Target, a phage tail protein from Morganellaceae: MSLKSSLLKAAPHVEEHSILGATVFIRRLTIAELDEYEHDLQEAQKTGFSSDASKAGAKLILKAICDKTGKALPTKDLPTADELIQAHDTPTLLAAMSFVQRFSYGSVEEAQKN

Starting antibody Fv: VH: QVQLQESGPGLVKPSETLSLTCTVSGFFVEFYRWHWVRQAPGKGLEWLGVIWGGIFPEYNTPFTSRLTISVDTSKNQFSLKLSSVTAADTAVYYCARQRLRAIEHWGQGTLVTVSS VL: EIVLTQSPDFQSVTPKEKVTITCRASQSVGSLLHWYQQKPDQSPKLLIKHATELVSGIPSRFSGSGSGTDFTLTINSLEAEDAATYYCQQSLLLPYTFGQGTKLEIK

Computed backbone of the complex, before any changes:
């Protein structure tokens, strides 16, 4: 195995959490995935519709959901972003979006609190 | 273009509650991480707290009993309340937006003087 | 909490000189160390993020280096407009903390 291949081999951090009323596995998102979300929010702000920003947040939540090993679930087993924003009230969606971000950014922060 | 603007009373009496509002343009307030930072005259920067996703505040340890950070999405604002103030709370107060891992956009700051 | 200690506290400098400011963390912060400039009567302005990444629109005479506990901000060929106070800030752990500041004045 080359050094390049070894450095690219991810060791996902996965935890089981209750998200949007379901028990799911959540992985930490990469810097690239979080930057993509920031880009999606910037695009949504150009339209002026907060529903486009909510869709970006729903996509963030869905991207973090995985199996117990950190692998993506089949697309057919997950709702679409549109289905999520139609199914949940705004405070519930914001709490989930915030959790996924805090989980991705704050792993050492959570360890410190213990 | 991002603009953050602090507003609130410039003078607060000791033991009362300091209340400030940050009005945000260019971003939907509920989707970002928002900070409050203050600077006493002639002193350094002091981090007060952050609010995550519009609903999860986290406060610097000395302020956990006195500080409240909250969001009003209908006005696209977030706010700071600091109770039981003393002269030590006299400072310029800044609101700011975090992008990824760094605090990038800052308001112009507002001076709050605590005086009897 | 992570304490950031800057050196020097104050420096009087001549234009065109190279200036070096250091920041030492009480424990490793990896690369999650950022540098801000604050000119008199102005808000802080982000210069360097992630220890080494120059922010868009910041002059290339500014650079950052280091990782872990020891970090450096360098201004190559100082200009008069660089008279300001400089702060490092860590974002690894809550509470986020700032260094005490380094004030640069022009001779």
């Amino acid at each position: 195995m080359s050094l390049k291949s070894s450095l690219l081999k991810a060791a996902p951090h996965v935890e089981e959490h209750s998200i949007l009323g379901a028990t799911v596995f959540i992985r930490r998102l990469t810097i690239a995935e979080l930057d993509e979300y920031e880009h999606d929010l910037q695009e949504a702000q150009k339209t002026g519709f907060s529903s486009d920003a909510s869709k970006a947040g729903a996509k963030l939540i869905l991207k973090a959901i995985c199996d117990k090993t950190g692998k993506a679930l089949p697309t057919k087993d997950l709702p679409t972003a549109d289905e999520l924003i139609q199914a949940h009230d705004t405070p519930t969606l914001l709490a989930a979006m915030s959790f996924v971000q805090r989980f991705s950014y704050g792993s050492v922060e959570e360890a410190q609190k213990n | 273009q991002v603009q953050l603007q602090e507003s609130g009373p410039g003078l607060v009496k000791p033991s009362e509650t300091l209340s400030l509002t940050c009005t945000v343009s260019g971003f939907f307030v509920e989707f970002y991480r928002w900070h409050w930072v203050r600077q006493a005259p002639g002193k350094g920067l002091e981090w007060l707290g952050v609010i995550w996703g519009g609903i999860f505040p986290e406060y610097n340890t000395p302020f956990t009993s006195r500080l409240t950070i909250s969001v009003d999405t209908s006005k696209n604002q977030f706010s700071l309340k600091l109770s039981s103030v003393t002269a030590a709370d006299t400072a310029v107060y800044y609101c700011a937006r975090q992008r990824l891992r760094a605090i990038e956009h800052w308001g112009q700051g507002t001076l709050v003087t605590v005086s009897s | 909490e992570i304490v950031l200690t800057q050196s020097p506290d104050f420096q009087s400098v001549t234009p065109k000189e190279k200036v070096t400011i250091t920041c030492r963390a009480s424990q490793s912060v990896g690369s999650l160390l950022h540098w801000y400039q604050q000119k008199p009567d102005q808000s802080p302005k982000l210069l360097i993020k992630h220890a080494t990444e120059l922010v868009s629109g910041i002059p290339s005479r500014f650079s950052g280096s280091g990782s872990g506990t020891d970090f450096t901000l360098t201004i190559n060929s100082l200009e008069a407009e660089d008279a300001a106070t400089y702060y490092c800030q860590q974002s690894l752990l809550l509470p986020y903390t700032f260094g005490q500041g380094t004030k640069l004045e022009i001779k």

The site was largely helical. One stretch presented the acidic Asp35 and Glu38 near Leu41, while another ran from Leu94 to Gly106 and led into a loop containing Val108. Antibody residues are marked heavy or light, unmarked residues belong to the target, and numbering is sequential along each chain. All structures and binding outcomes came from computation rather than experiment. Each round was built on and compared with the current lead, initially the starting Fv, and only improvements were carried forward.

In round 1, heavy p.Gly53Phe ranked worse. The CDR-H2 glycine had made a backbone hydrogen bond to Ser98, which gave way to phenylalanine packing against Ser98 and Gln101. The ring probably kept the backbone from approaching the helix closely.

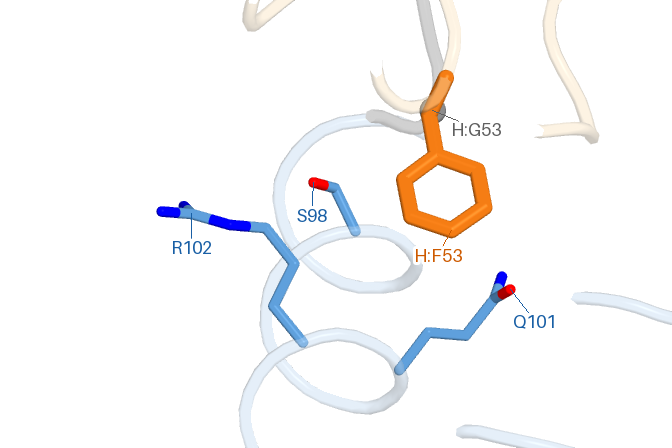
Heavy p.Gly53Phe is shown with the old side chain gray, the new one orange, and target Ser98, Gln101 and Arg102 blue. Only one of the repeated predictions is pictured each time, with dashes for its possible hydrogen bonds; the text counts only contacts that most of the models share.

Round 2, heavy p.Phe28Pro, was far inferior by the score. The CDR-H1 phenylalanine had covered Gln45, Gly48, Ser50 and Ala53, and the variant could not be placed reliably. Proline removed a broad packing surface and may also have distorted the loop.

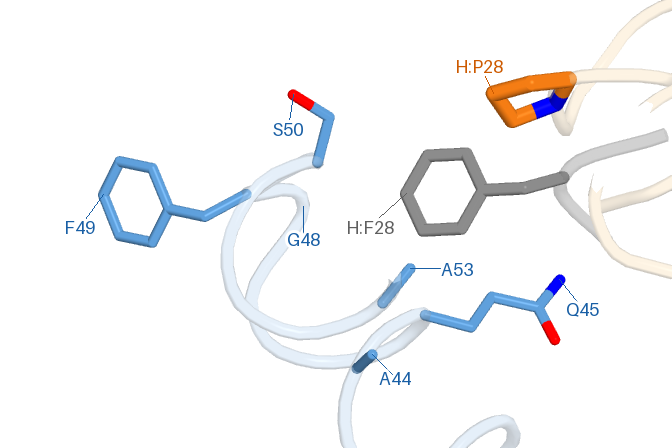
Heavy p.Phe28Pro is shown with target Gln45, Gly48, Ser50 and Ala53.

Round 3 combined heavy p.Gly53Asp/p.Phe56Asn with light p.Leu93Val and ranked worse. Heavy Asp53 exchanged the backbone bond to Ser98 for a hydrogen bond to Gln101. Heavy Asn56 bonded to Ser98 and Arg102 but lacked the former ring's packing on Ala95, and light Val93 lost Val108 and Gln112. Salt bridges from heavy Arg97 to Glu38 and heavy Arg99 to Asp35 also disappeared. The new polar contacts apparently did not compensate.

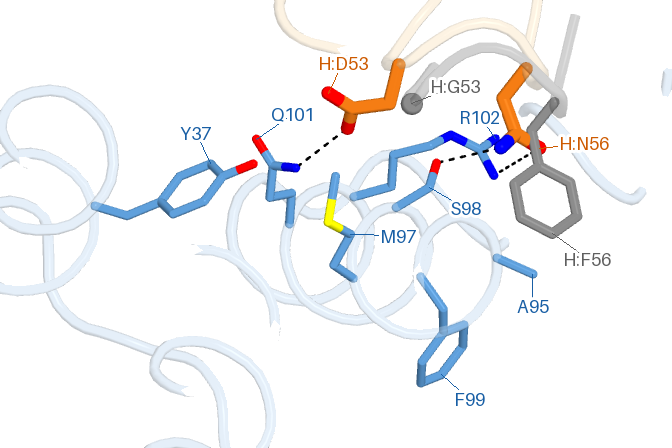
Heavy p.Gly53Asp/p.Phe56Asn is shown with target Ala95, Ser98, Gln101 and Arg102.

In round 4, light p.Leu92Arg ranked better and became the current lead. In CDR-L3, leucine packing against Val108 gave way to a main-chain hydrogen bond with that residue. Heavy Trp52 gained contact with Gly106 and the backbone of heavy Leu100 bonded to Glu38, although heavy Arg97 lost its salt bridge. Because a main-chain bond does not require arginine, the benefit may have come from how the loop settled.

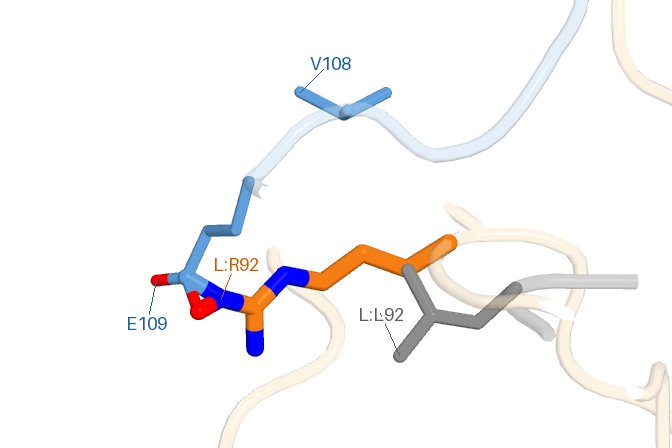
Light p.Leu92Arg is shown with target Val108 and Glu109.

Heavy p.Gly53Leu, in round 5, ranked far worse. No dependable binding geometry emerged once the glycine that bonded to Ser98 was replaced. Crowding was again plausible, although size alone could not explain it, since the larger phenylalanine had kept a defined pose in the starting Fv.

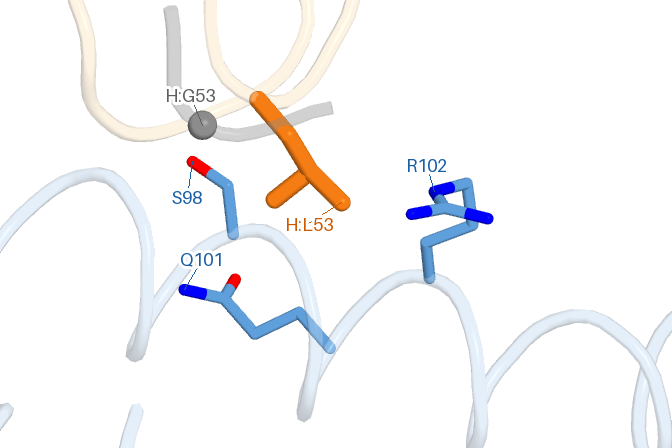
Heavy p.Gly53Leu is shown with target Ser98, Gln101 and Arg102.

Round 6 introduced heavy p.Phe28Tyr/p.Tyr32Leu/p.Gly53Ser, which was far inferior by the score. The original residues had engaged, respectively, the patch from Gln45 to Ala53, Leu41 and Ser98. The variant's placement was too uncertain to interpret, and no single replacement could be blamed.

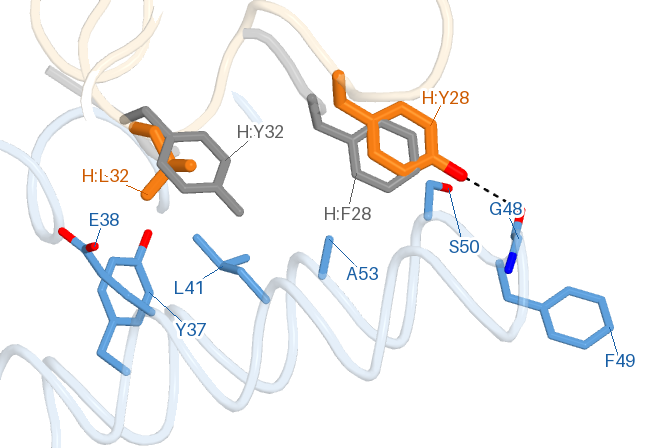
Heavy p.Phe28Tyr/p.Tyr32Leu is shown with target Leu41, Gly48, Phe49, Ser50 and Ala53.

In round 7, heavy p.Glu30Thr/p.Trp52Gln with light p.Arg92His ranked far worse. Heavy Thr30 still touched Leu94, but heavy Gln52 contacted Ser98 and Gln101 instead of lying against Arg102, Tyr105 and Gly106 as tryptophan had. Light His92 lost the bond to Val108, and heavy Arg33 lost its polar links to Glu38 and Gln101. Any of these losses could have contributed.

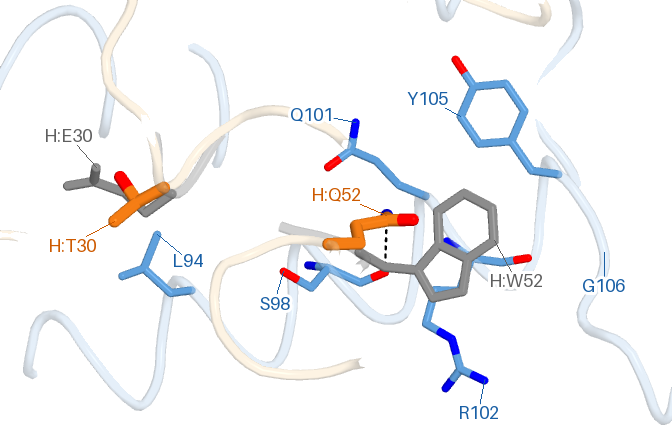
Heavy p.Glu30Thr/p.Trp52Gln is shown with target Leu94, Ser98, Gln101, Arg102 and Tyr105.

Round 8, heavy p.Arg97Lys, left the ranking essentially unchanged and was not retained. This CDR-H3 arginine only grazed Glu38 in the current lead, and lysine made no persistent contact. A replacement that preserved the charge probably had little to disturb.

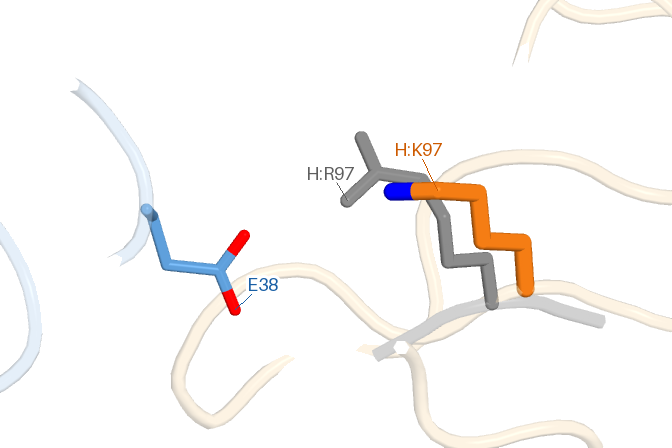
Heavy p.Arg97Lys is shown with target Glu38.

Heavy p.Tyr32Ile/p.Arg33Ser/p.Arg99Lys was inferior by the score in round 9. Heavy Tyr32 had rested on Leu41, heavy Arg33 had engaged Glu38, Gln101 and Tyr105, and heavy Arg99 had paired with Asp35 and Glu38. The new residues made only glancing contacts. Reduced pairing with the acidic patch was a likely contributor.

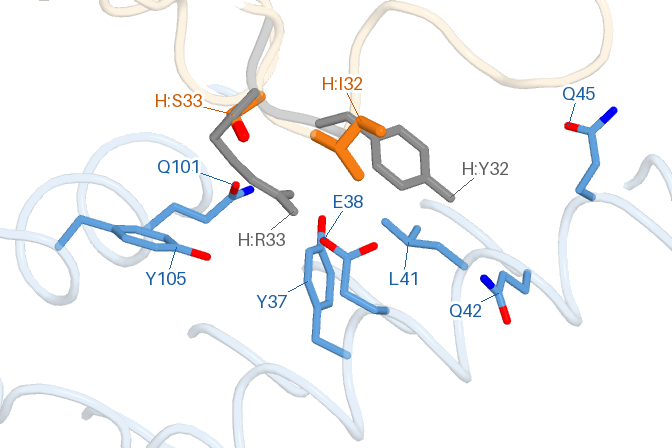
Heavy p.Tyr32Ile/p.Arg33Ser is shown with target Glu38, Leu41, Gln101 and Tyr105.

In round 10, heavy p.Arg33Phe ranked worse. The ring preserved packing against Tyr105 but could supply neither the salt bridge to Glu38 nor the hydrogen bond to Gln101. This suggested that the CDR-H1 arginine mattered for its charge and hydrogen bonding, beyond the space it filled.

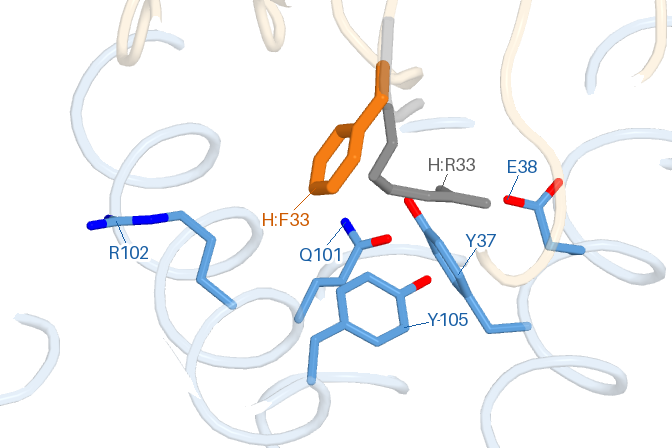
Heavy p.Arg33Phe is shown with target Glu38, Gln101 and Tyr105.

Round 11, heavy p.Phe31Val, was far inferior by the score. The phenylalanine had reached among Leu41, Ala53, Ser54, Leu94 and Met97, a mostly hydrophobic pocket between helices. The variant yielded no trustworthy complex, plausibly because valine was too short to fill that space.

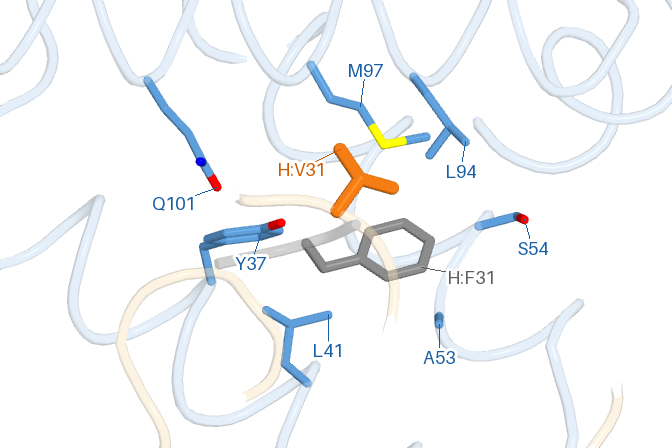
Heavy p.Phe31Val is shown with target Leu41, Ala53, Ser54, Leu94 and Met97.

Light p.Leu93Ser ranked about level with the current lead in round 12 and was not kept. Leucine had leaned on Ser107, which the new serine only brushed. Heavy Phe56 also lost contact with Arg102, and heavy Arg101 its bond to Tyr105, so these interactions appeared to contribute little here.

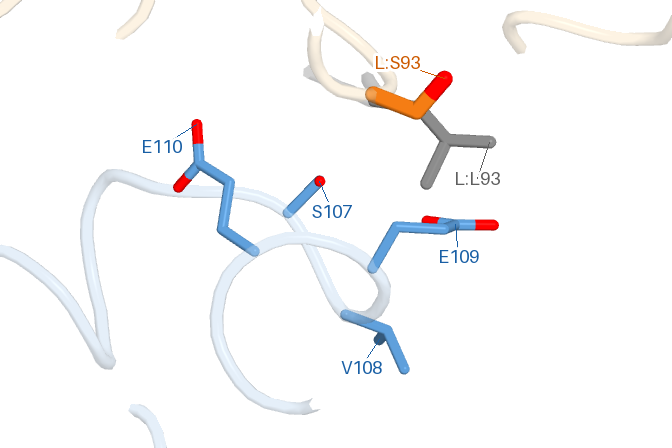
Light p.Leu93Ser is shown with target Ser107, Val108, Glu109 and Glu110.

In round 13, heavy p.Arg33Tyr ranked far worse. Replacing the arginine that linked Glu38, Gln101 and Tyr105 left the Fv without a well-defined placement. Loss of charge was again a likely cause, but the contacts did not explain why tyrosine fared worse than phenylalanine.

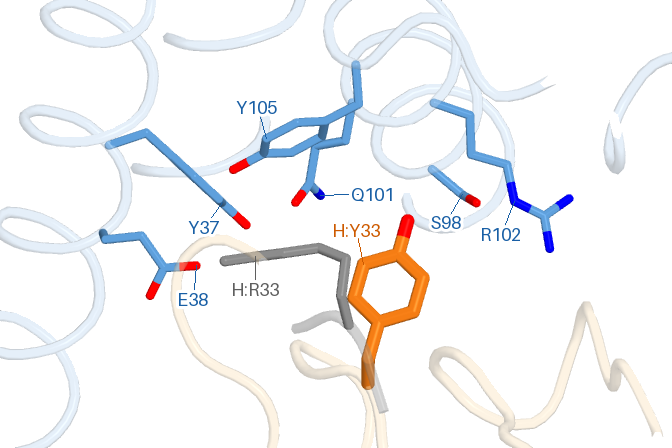
Heavy p.Arg33Tyr is shown with target Glu38, Gln101 and Tyr105.

Round 14 introduced heavy p.Trp52Phe/p.Ile55Val/p.Arg101Tyr, which was far superior by the score and became the current lead. Heavy Phe52 kept the packing against Arg102, Tyr105 and Gly106 and gained a backbone bond to Ser98, while heavy Val55 touched Ala95 as well as Ser98. In CDR-H3, heavy Arg101 had bonded to the backbone of Ser104, Tyr105 and Gly106; tyrosine instead nestled against Ile31, Leu34, Tyr105 and Val108, a nonpolar surface suited to a ring. Heavy Arg97 also regained its salt bridge to Glu38. Better hydrophobic packing probably helped, but no replacement was tested alone.

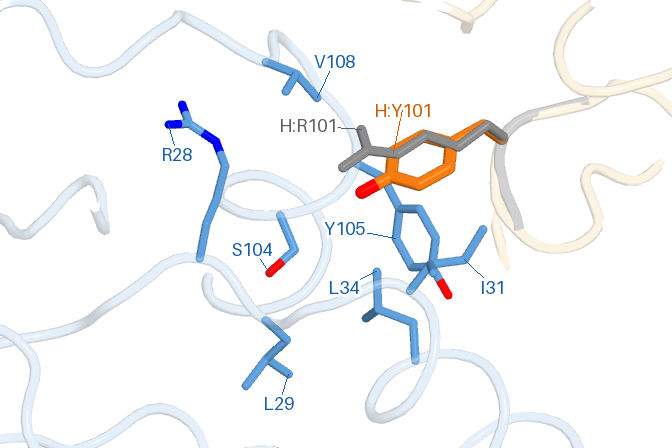
Heavy p.Arg101Tyr is shown with target Ile31, Leu34, Tyr105 and Val108.

Heavy p.Phe31Leu, in round 15, ranked worse. Leucine retained the backbone bonds to Tyr37 and Gln101 and the packing against Leu41, Ala53 and Met97, but no longer reached Ser54 or Leu94. Together with the valine result, this suggested that the pocket favored a side chain large enough to span it.

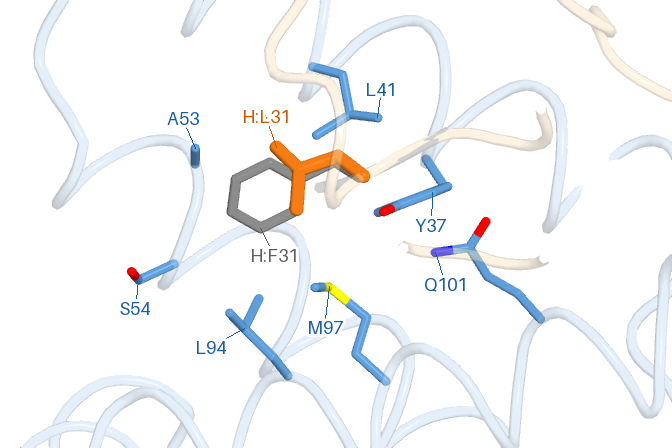
Heavy p.Phe31Leu is shown with target Leu41, Ala53, Ser54, Leu94 and Met97.

In round 16, light p.Val55Glu was roughly equivalent by the score and was not adopted. Neither residue at this CDR-L2 position had lasting contact with the target, which presumably made the added charge unimportant.

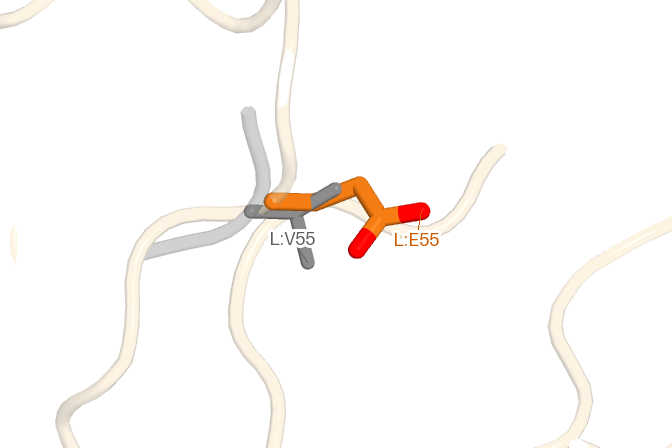
Light p.Val55Glu is shown with no target residue near enough to be drawn.

Round 17 paired heavy p.Arg33Phe/p.Arg99Tyr with light p.Ser91Gly and was inferior by the score. The Fv shifted, and heavy Phe33 lay against Ser98, Gln101 and Arg102 without the former salt bridge to Glu38. Heavy Tyr99 made a hydrogen bond to Asp35 in place of a salt bridge. Light Gly91 gained a backbone bond to Ser107, while heavy Phe31 lost those to Tyr37 and Gln101. Neutral contacts seemed a poor substitute for the charge pairs, although the effects could not be separated.

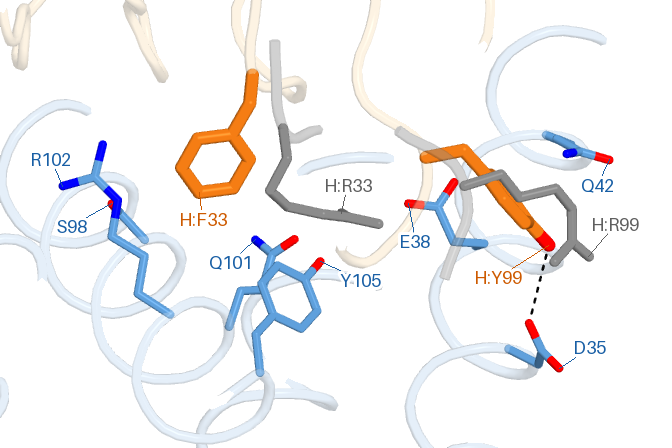
Heavy p.Arg33Phe/p.Arg99Tyr is shown with target Asp35, Glu38, Ser98, Gln101 and Arg102.

In round 18, heavy p.Arg33Phe/p.Tyr101Arg with light p.Leu94Tyr ranked far worse. The Fv again moved, and heavy Phe33 lacked the link to Glu38. Heavy Arg101 touched Tyr105 but not Ile31, Leu34 or Val108. Light Tyr94 only skimmed Arg102, whereas leucine had contacted Gly106 and bonded through its backbone to Ser107. The polar and hydrophobic losses probably compounded one another.

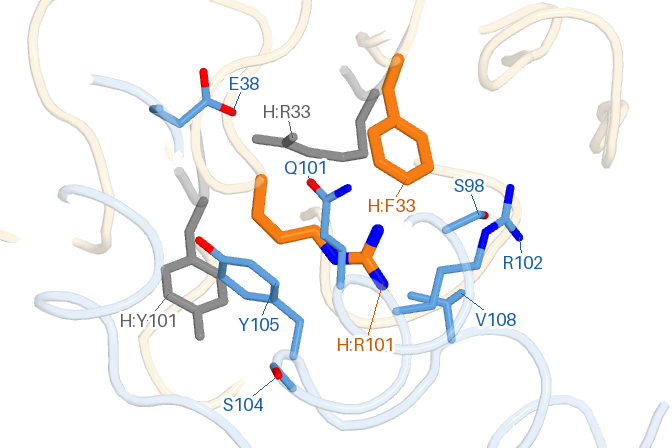
Heavy p.Arg33Phe/p.Tyr101Arg is shown with target Glu38, Gln101, Arg102, Tyr105 and Val108.

The best design was that of round 14, carrying heavy p.Trp52Phe/p.Ile55Val/p.Arg101Tyr and light p.Leu92Arg. It ranked far better than the starting Fv, and its interface was predicted with confidence.

Final Fv: VH: QVQLQESGPGLVKPSETLSLTCTVSGFFVEFYRWHWVRQAPGKGLEWLGVIFGGVFPEYNTPFTSRLTISVDTSKNQFSLKLSSVTAADTAVYYCARQRLYAIEHWGQGTLVTVSS VL: EIVLTQSPDFQSVTPKEKVTITCRASQSVGSLLHWYQQKPDQSPKLLIKHATELVSGIPSRFSGSGSGTDFTLTINSLEAEDAATYYCQQSRLLPYTFGQGTKLEIK

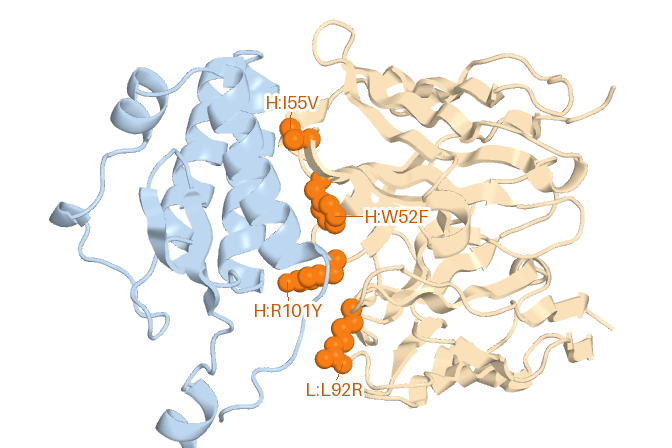
The whole final complex is shown with the target pale blue, the binder pale orange, and side chains that differ from the start as orange spheres.

Overall, the predictions favored aromatic residues on this target's nonpolar patches and positive charge opposite its acidic helix. Heavy Phe28 covered the surface from Gln45 to Ala53, and heavy Phe31 filled the pocket bounded by Leu41, Leu94 and Met97. Heavy Arg33 paired with Glu38 and bonded to Gln101, while heavy Arg99, never replaced alone, paired with Asp35. Glycine was preferred at heavy position 53, beside Ser98, and light Arg92 was favored beside Val108. Heavy Phe52, heavy Val55 and heavy Tyr101 were favored as a set, with the tyrosine covering Ile31 and Leu34.

The predictions disfavored a smaller side chain at heavy position 31, proline at heavy position 28, neutral residues at heavy position 33 and added bulk at heavy position 53. Lysine at heavy position 97, serine at light position 93 and glutamate at light position 55 were tolerated without benefit. New contacts generally did not improve predicted binding when they came at the expense of the central packing and charge pairs.